# Nanobody mutations against tRNA-(Guanine-N1)-methyltransferase

A loop proline, set between a threonine and a methionine, was the landmark of this site on tRNA-(Guanine-N1)-methyltransferase. None of the nanobodies described here was made or assayed, and their structures and binding effects are all predictions.

Target sequence: MSWIDIGHIDEVPLRGARLLKTPMGCIAVFRTAEAEVFAASNSCPHKGGPLSEGIVHGQSVTCPLHNWVFDLNTGEAQGADDGRIETYPLRLEGARILIDASALARRSAA

Starting nanobody, numbered sequentially rather than by an antibody scheme: EVQLVESGGGLVQPGRSLTLSCAASGFNISTYWAGWYRQAPGKQRELVAAIIGGVTRYADSVKGRFTISRDNAKNSIYLQMNSLRPEDTALYYCAIWRLGIGRSPGDPDSEYWGQGTQVTVSS

Here is the predicted structure of the unmutated complex.
């Protein structure tokens, strides 16, 4: 398993997100707590809302277009909503954020 | 200044082999998303092979025939193309993406492309 350093955790606002641009699209990197980060596809399955602009609460994000809520651990919609987002494993080494290279390699062509 | 220079293209007969090279300058090739893409006339550009942090990925149409590799000492990436077929005919591009959070979408400093090298497979 290969891990790629994608930046410092302080680049991601607390209860906010930043984007990781890839050849296959954008991945949103969320900071849910001081030392807790999650990564998911930056496109809501409902009409493509940019999840990086959503409201981060607990370990979930609410899509800004239609208020669908997704669990950032599992990628699954919560409550009465139906859908799922692709998630990507992250690891922290000190303040550095690492992403799983195997997960990036498996991502569908955009 | 980052530059990518492809070489090794040419005209070959079906069943033969070619090795494409992509020499990088202006940075270490250890940047983590590198790949070969191709575009045939009238078709969209498609991924051929990628190498990401030591992990490789191939388009289904080339698995078992093509191999991507990296030589850090020569700051280069390669595509070994075996058992070439006429449908492999295309302009082949080397590309590198810098992976890092906070980079803007569309930022020209986040991705770099070579000029392309033509591969033509015909009798």
């Amino acid at each position: 398993m290969s891990w790629i350093d994608i930046g410092h955790i302080d680049e991601v606002p607390l209860r906010g997100a930043r984007l990781l641009k890839t050849p296959m699209g954008c991945i949103a990197v969320f900071r849910t707590a001081e030392a807790e980060v999650f990564a998911a596809s930056n496109s809501c399955p409902h009409k493509g809302g940019p999840l990086s602009e959503g409201i981060v609460h607990g370990q979930s994000v609410t899509c800004p277009l239609h208020n669908w809520v997704f669990d950032l651990n599992t990628g699954e919609a919560q409550g009465a909503d139906d859908g799922r987002i692709e998630t990507y494993p992250l690891r922290l080494e000190g303040a550095r954020i690492l992403i799983d290279a195997s997960a990036l390699a498996r991502r569908s062509a955009a | 200044e980052v530059q990518l220079v492809e070489s090794g293209g040419g005209l070959v007969q079906p069943g033969r082999s070619l090795t494409l090279s992509c020499a990088a300058s202006g940075f270490n090739i250890s940047t983590y998303w590198a790949g070969w893409y191709r575009q045939a006339p009238g078709k969209q550009r498609e991924l051929v092979a990628a190498i990401i942090g030591g992990v490789t990925r191939y388009a289904d149409s080339v698995k078992g025939r093509f191999t991507i590799s990296r030589d850090n000492a020569k700051n280069s990436i390669y595509l070994q193309m075996n058992s070439l077929r006429p449908e492999d005919t295309a302009l082949y591009y080397c590309a590198i993406w810098r992976l890092g959070i906070g980079r803007s979408p569309g930022d020209p400093d986040s991705e770099y492309w070579g000029q392309g090298t033509q591969v033509t497979v015909s009798s």

Initially, binder W33 and W97 both lay against that proline, target P23. CDR2 met the target helix around A101 to A105, while CDR3 formed backbone hydrogen bonds with target strand residues I6 and L19. Each round mutated the baseline, meaning the best design so far.

## Round 1: I52Q/V55Q

I52Q/V55Q in CDR2 was predicted to impair binding. The original side chains had covered target A101, S102, L104 and A105, and the mutant could not be placed reliably. Polar glutamines probably suited this largely nonpolar helix poorly, though neither was tried alone.

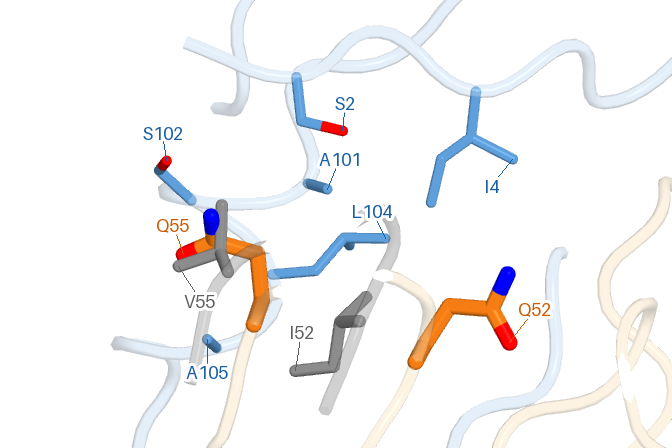
I52Q/V55Q near target A101, S102, L104 and A105, with old side chains gray, new ones orange and target residues blue. Dashes in these pictures mark polar contacts in a single prediction; the text follows the consensus of the predictions, so the two can differ.

## Round 2: G106A

G106A in CDR3 left predicted binding about the same and was not kept. The glycine had only grazed target K21, and alanine found no lasting partner.

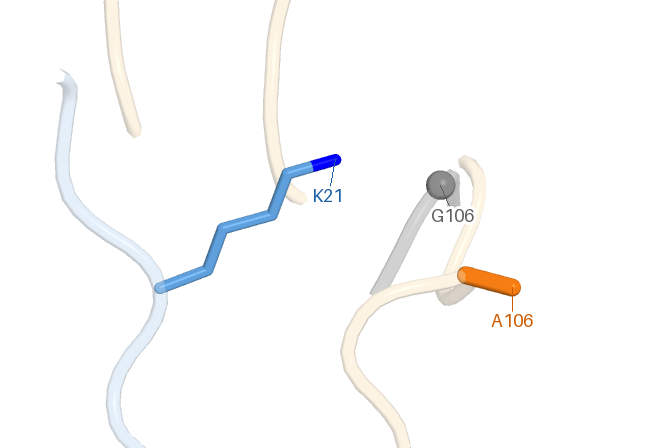
G106A beside target K21.

## Round 3: G102V

G102V in CDR3 was predicted to boost binding and became the baseline. Valine kept the backbone hydrogen bond to target L19 and added nonpolar contact with that leucine. Its branched side chain may also have favored a strand-like backbone. Elsewhere, binder W33 traded target M24 for I4, L20 and T22.

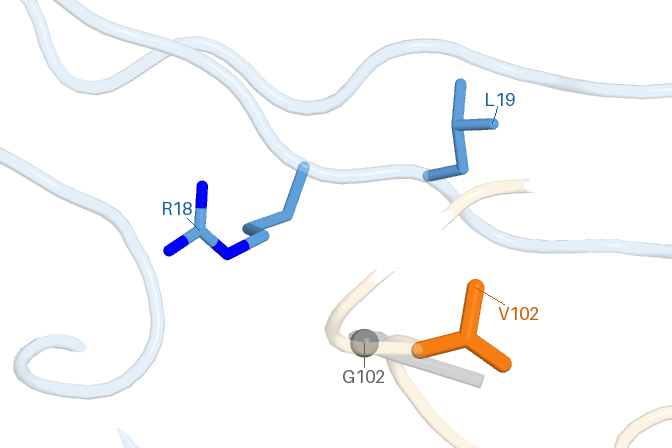
G102V with target R18 and L19.

## Round 4: W97M/S110Q

With W97M/S110Q in CDR3, the nanobody was less likely to bind, by the model. Methionine retained target T22 and P23 but lost K21, and glutamine gave up the serine's hydrogen bond to the same lysine. Releasing K21 was a plausible cause, with each mutation's share unknown.

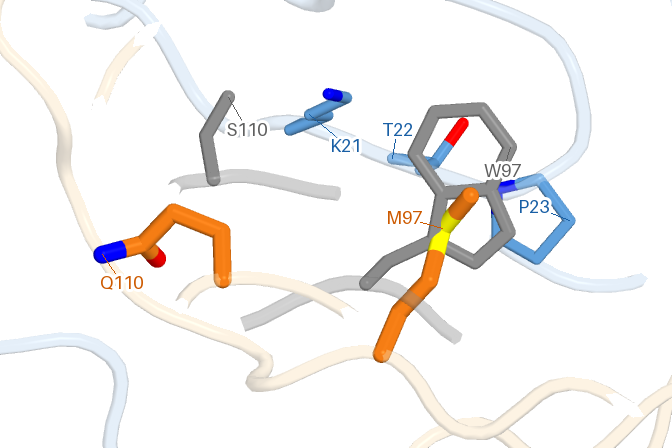
W97M/S110Q with target K21, T22 and P23.

## Round 5: I101N

I101N in CDR3 was predicted to be severely damaging. Isoleucine had nestled among target I6, R18 and V29 and formed a backbone hydrogen bond with I6, whereas asparagine made only glancing contacts. Binder V102 switched its backbone bond from target L19 to I6, suggesting that the loop slipped without its hydrophobic anchor.

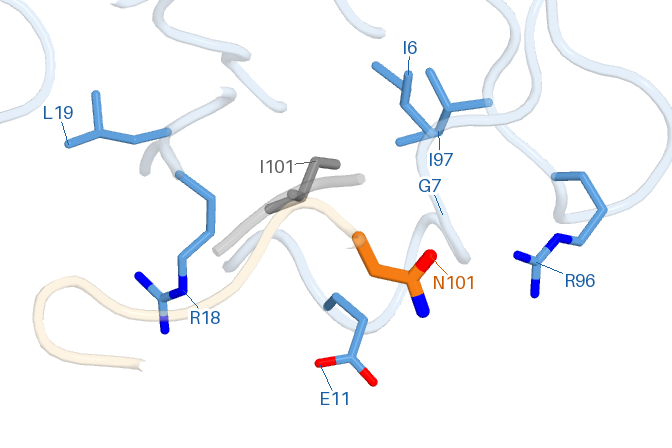
I101N near target I6, G7, R18 and L19.

## Round 6: V102F

V102F was predicted to diminish binding. Phenylalanine preserved the backbone bond to target L19 and reached on to L20 and K21. However, binder W33 lost target I4 and L20, and framework Y37 lost its hydrogen bond to the target P23 backbone. Accommodating the ring may have displaced the rest of the nanobody.

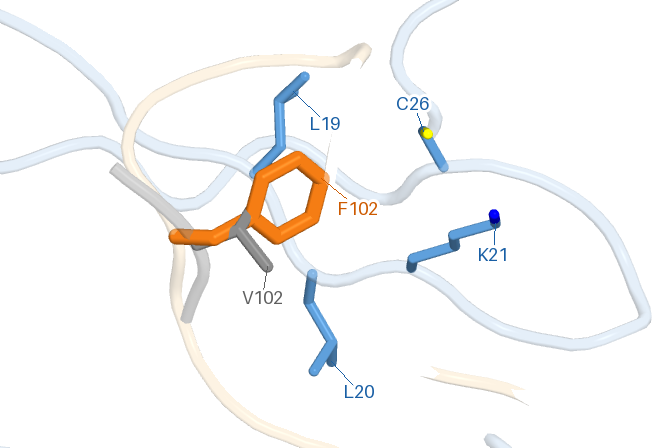
V102F with target L19, L20 and K21.

## Round 7: W33L/I52V

W33L/I52V, spanning CDR1 and CDR2, was predicted to be tolerated, and the baseline stood. Leucine held target T22 and P23 but fell short of I4, L20 and L104, while valine exchanged target A105 for A101. The tryptophan's wider reach seemed dispensable in this pairing.

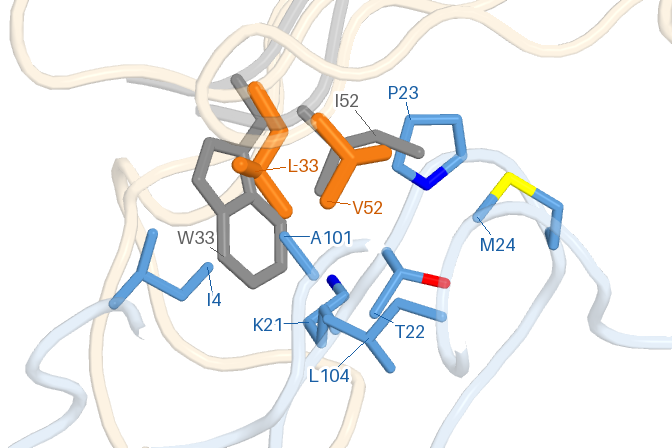
W33L/I52V near target T22, P23, M24, A101 and L104.

## Round 8: V102W

V102W made binding less likely, by the model. The backbone bond to target L19 survived, but the side-chain contact did not, and binder I101 lost target V29. A new salt bridge from binder R103 to target E11 apparently could not compensate. As with phenylalanine, excess bulk was the likely problem.

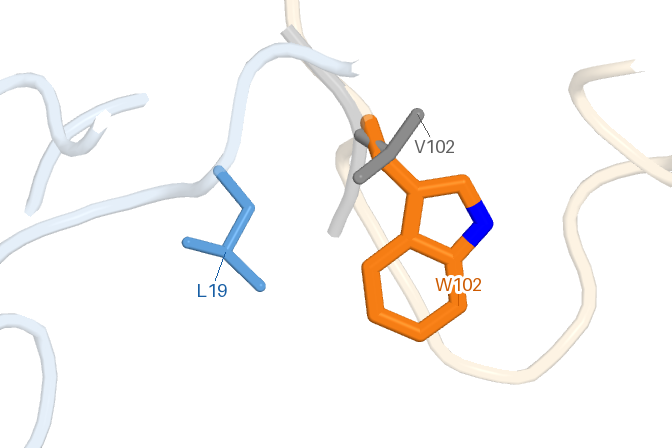
V102W beside target L19.

## Round 9: A50Y/V55L

The CDR2 pair A50Y/V55L was predicted to impair binding. Tyrosine replaced alanine's contact with target P23 by a hydrogen bond to the A105 backbone, and leucine added target S102. Binder W33 and Y37 suffered the same losses as in round 6, so the larger residues may have shifted the binding face.

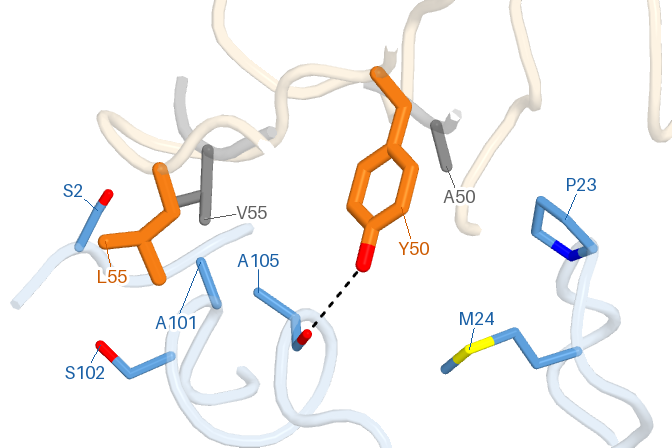
A50Y/V55L with target P23, A101, S102 and A105.

## Round 10: R98D

R98D, a charge reversal in CDR3, was predicted to be damaging. Arginine had merely brushed target K21, and aspartate made no stable contact. Binder W33 lost target I4, L20 and L104, hinting at an indirect effect that the local contacts did not explain.

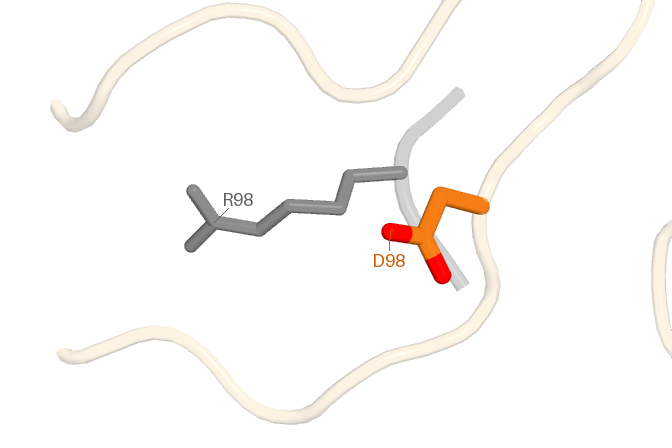
R98D, with no target residue near enough to draw.

## Round 11: W97F/I101L

W97F/I101L in CDR3 was predicted to improve binding, and both mutations joined G102V in the baseline. Phenylalanine kept target K21, T22 and P23, while leucine kept target I6, R18 and V29 along with the I6 backbone bond. The only added contact was between binder R103 and target R18. A better fit against the same partners was plausible, but neither mutation could be credited separately.

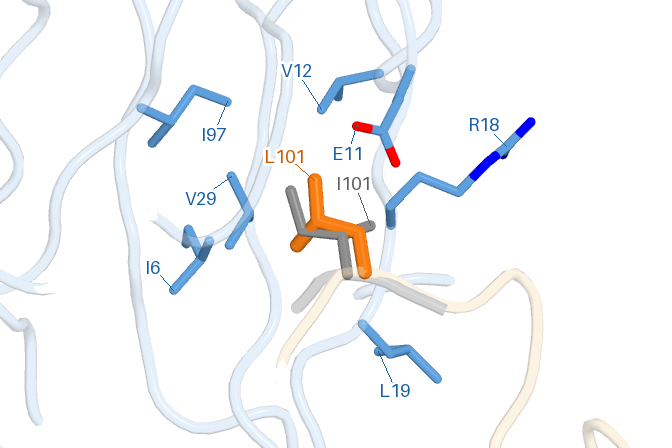
I101L among target I6, R18 and V29.

## Round 12: R57H

Predicted binding hardly moved with R57H in CDR2, so arginine stayed. Histidine maintained contact with target M24 and the hydrogen bond to the A105 backbone. It lost the bond to the target R107 backbone, which appeared to matter little.

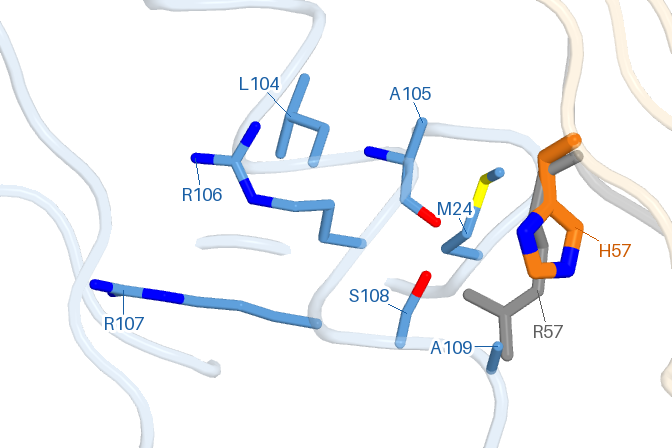
R57H near target M24, A105 and R107.

## Round 13: L101K/P105Y

L101K/P105Y in CDR3 was predicted to diminish binding sharply. Lysine lost the leucine's hold on target I6, R18 and V29, and binder V102 lost its backbone bond to target L19. Tyrosine still touched L19 but hydrogen-bonded to target E53, where proline's backbone had bonded to K21. A charge at the hydrophobic anchor was the likelier culprit given round 5, although it was not isolated.

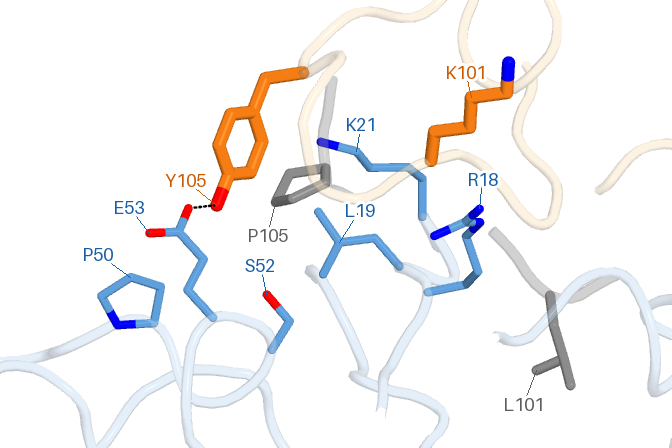
L101K/P105Y near target R18, L19, K21 and E53, with the old binder overlaid on the new pose.

## Round 14: A34P

A34P in CDR1 was predicted to be neutral and was not carried forward. Alanine and proline both only skimmed target P23, consistent with a peripheral position.

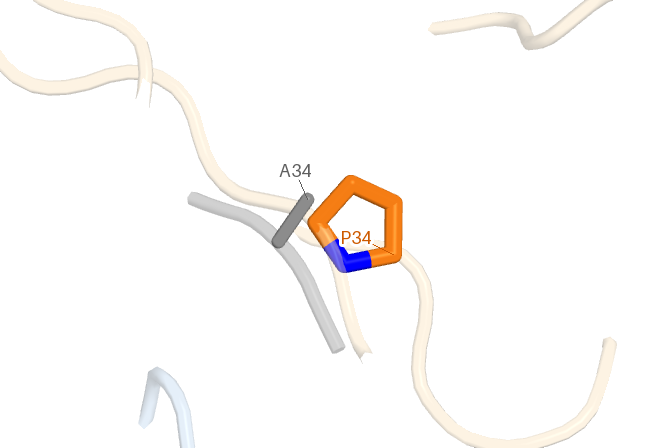
A34P, with no target residue within drawing range.

## Round 15: L99Y/R103G

The CDR3 mutant L99Y/R103G was less likely to bind, by the model. Contact faded between position 99 and target I4, and between position 103 and target R18. Tyrosine may have fitted poorly, or glycine may have loosened the loop. Removing the positive charge beside R18 did not rescue the pair.

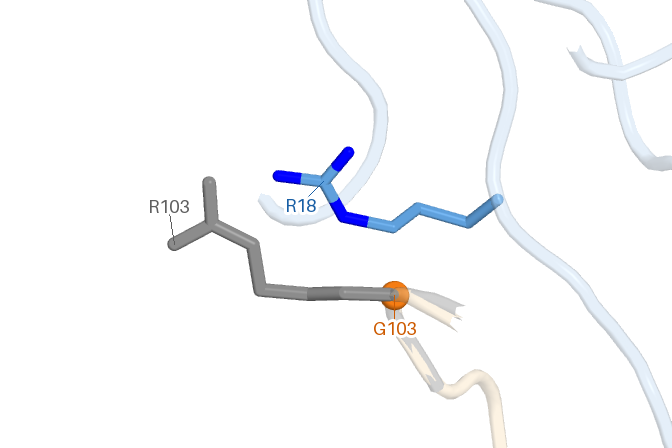
R103G beside target R18.

## Round 16: L101V

L101V was predicted to impair binding. Valine retained the backbone bond to target I6 and contact with R18 and V29, but its side chain left I6 for E11 and L19. Binder V102 also lost target K21. Hydrophobicity alone seemed insufficient here, with valine probably too short.

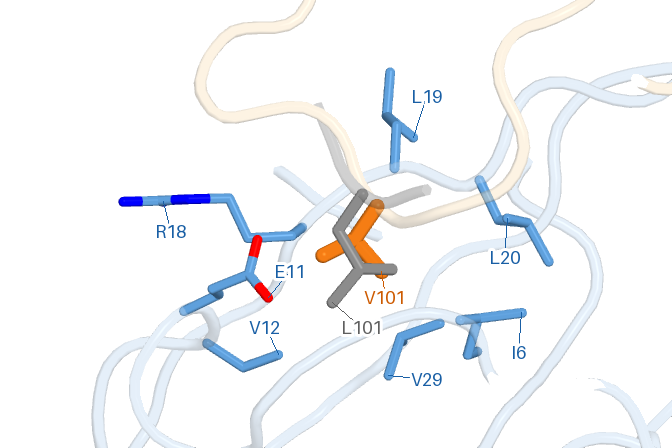
L101V among target I6, E11, R18, L19 and V29.

## Round 17: G100I/R103P

G100I/R103P in CDR3 was predicted to be tolerated, without displacing the baseline. Isoleucine, like glycine, stayed at the fringe of target I6, L19 and L20. Proline kept contact with target R18 without the like charge, a possible benefit perhaps offset by binder L101 losing its backbone bond to target I6.

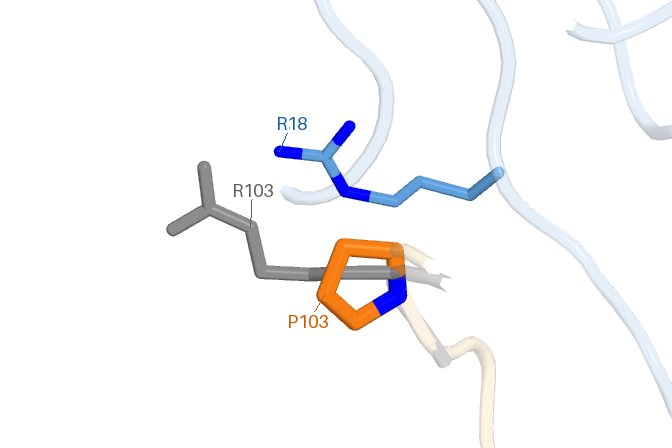
R103P beside target R18.

## The resulting design: W97F/I101L/G102V

The best design came from round 11 and carried W97F/I101L/G102V. It was far more likely to bind than the starting nanobody, by the model, and its interface was predicted with confidence.

Final sequence: EVQLVESGGGLVQPGRSLTLSCAASGFNISTYWAGWYRQAPGKQRELVAAIIGGVTRYADSVKGRFTISRDNAKNSIYLQMNSLRPEDTALYYCAIFRLGLVRSPGDPDSEYWGQGTQVTVSS

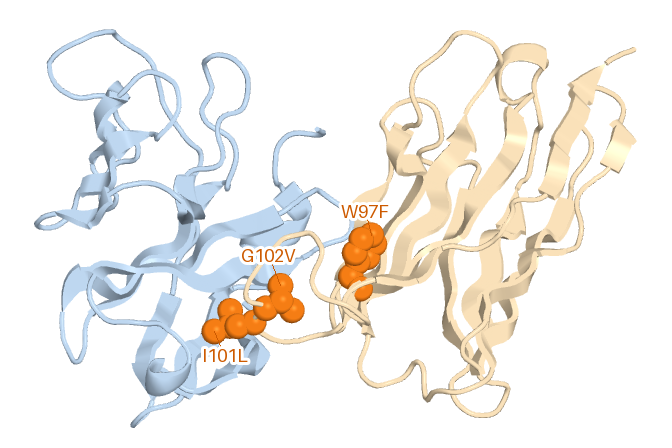
The whole final complex, with the target pale blue, the binder pale orange and the W97F/I101L/G102V side chains as orange spheres.

## What this target wants from a binder

The predictions favored a CDR3 whose backbone paired with target I6 and L19 through positions 101 and 102. Position 101 did best with leucine or isoleucine, nonpolar and long enough to reach target I6 and V29. At position 102, compact valine beat both glycine and the large aromatics.

Around target P23, the favored design offered a nonpolar surface built from W33, Y37, L47, A50 and F97, with binder I52 and V55 covering the nearby helix. Target K21 received hydrogen bonds from binder S110 and the P105 backbone, plus a salt bridge from E111, which was never varied. Binder positions 34, 57 and 106 each tolerated the substitution tried.

The predictions argued against polar or shorter residues at 101, aromatics at 102 and aspartate at 98. With less certainty, since the mutations came in pairs, they also discouraged lysine at 101, glutamines at 52 and 55, added bulk at 50 and 55, and giving up the contacts with target K21.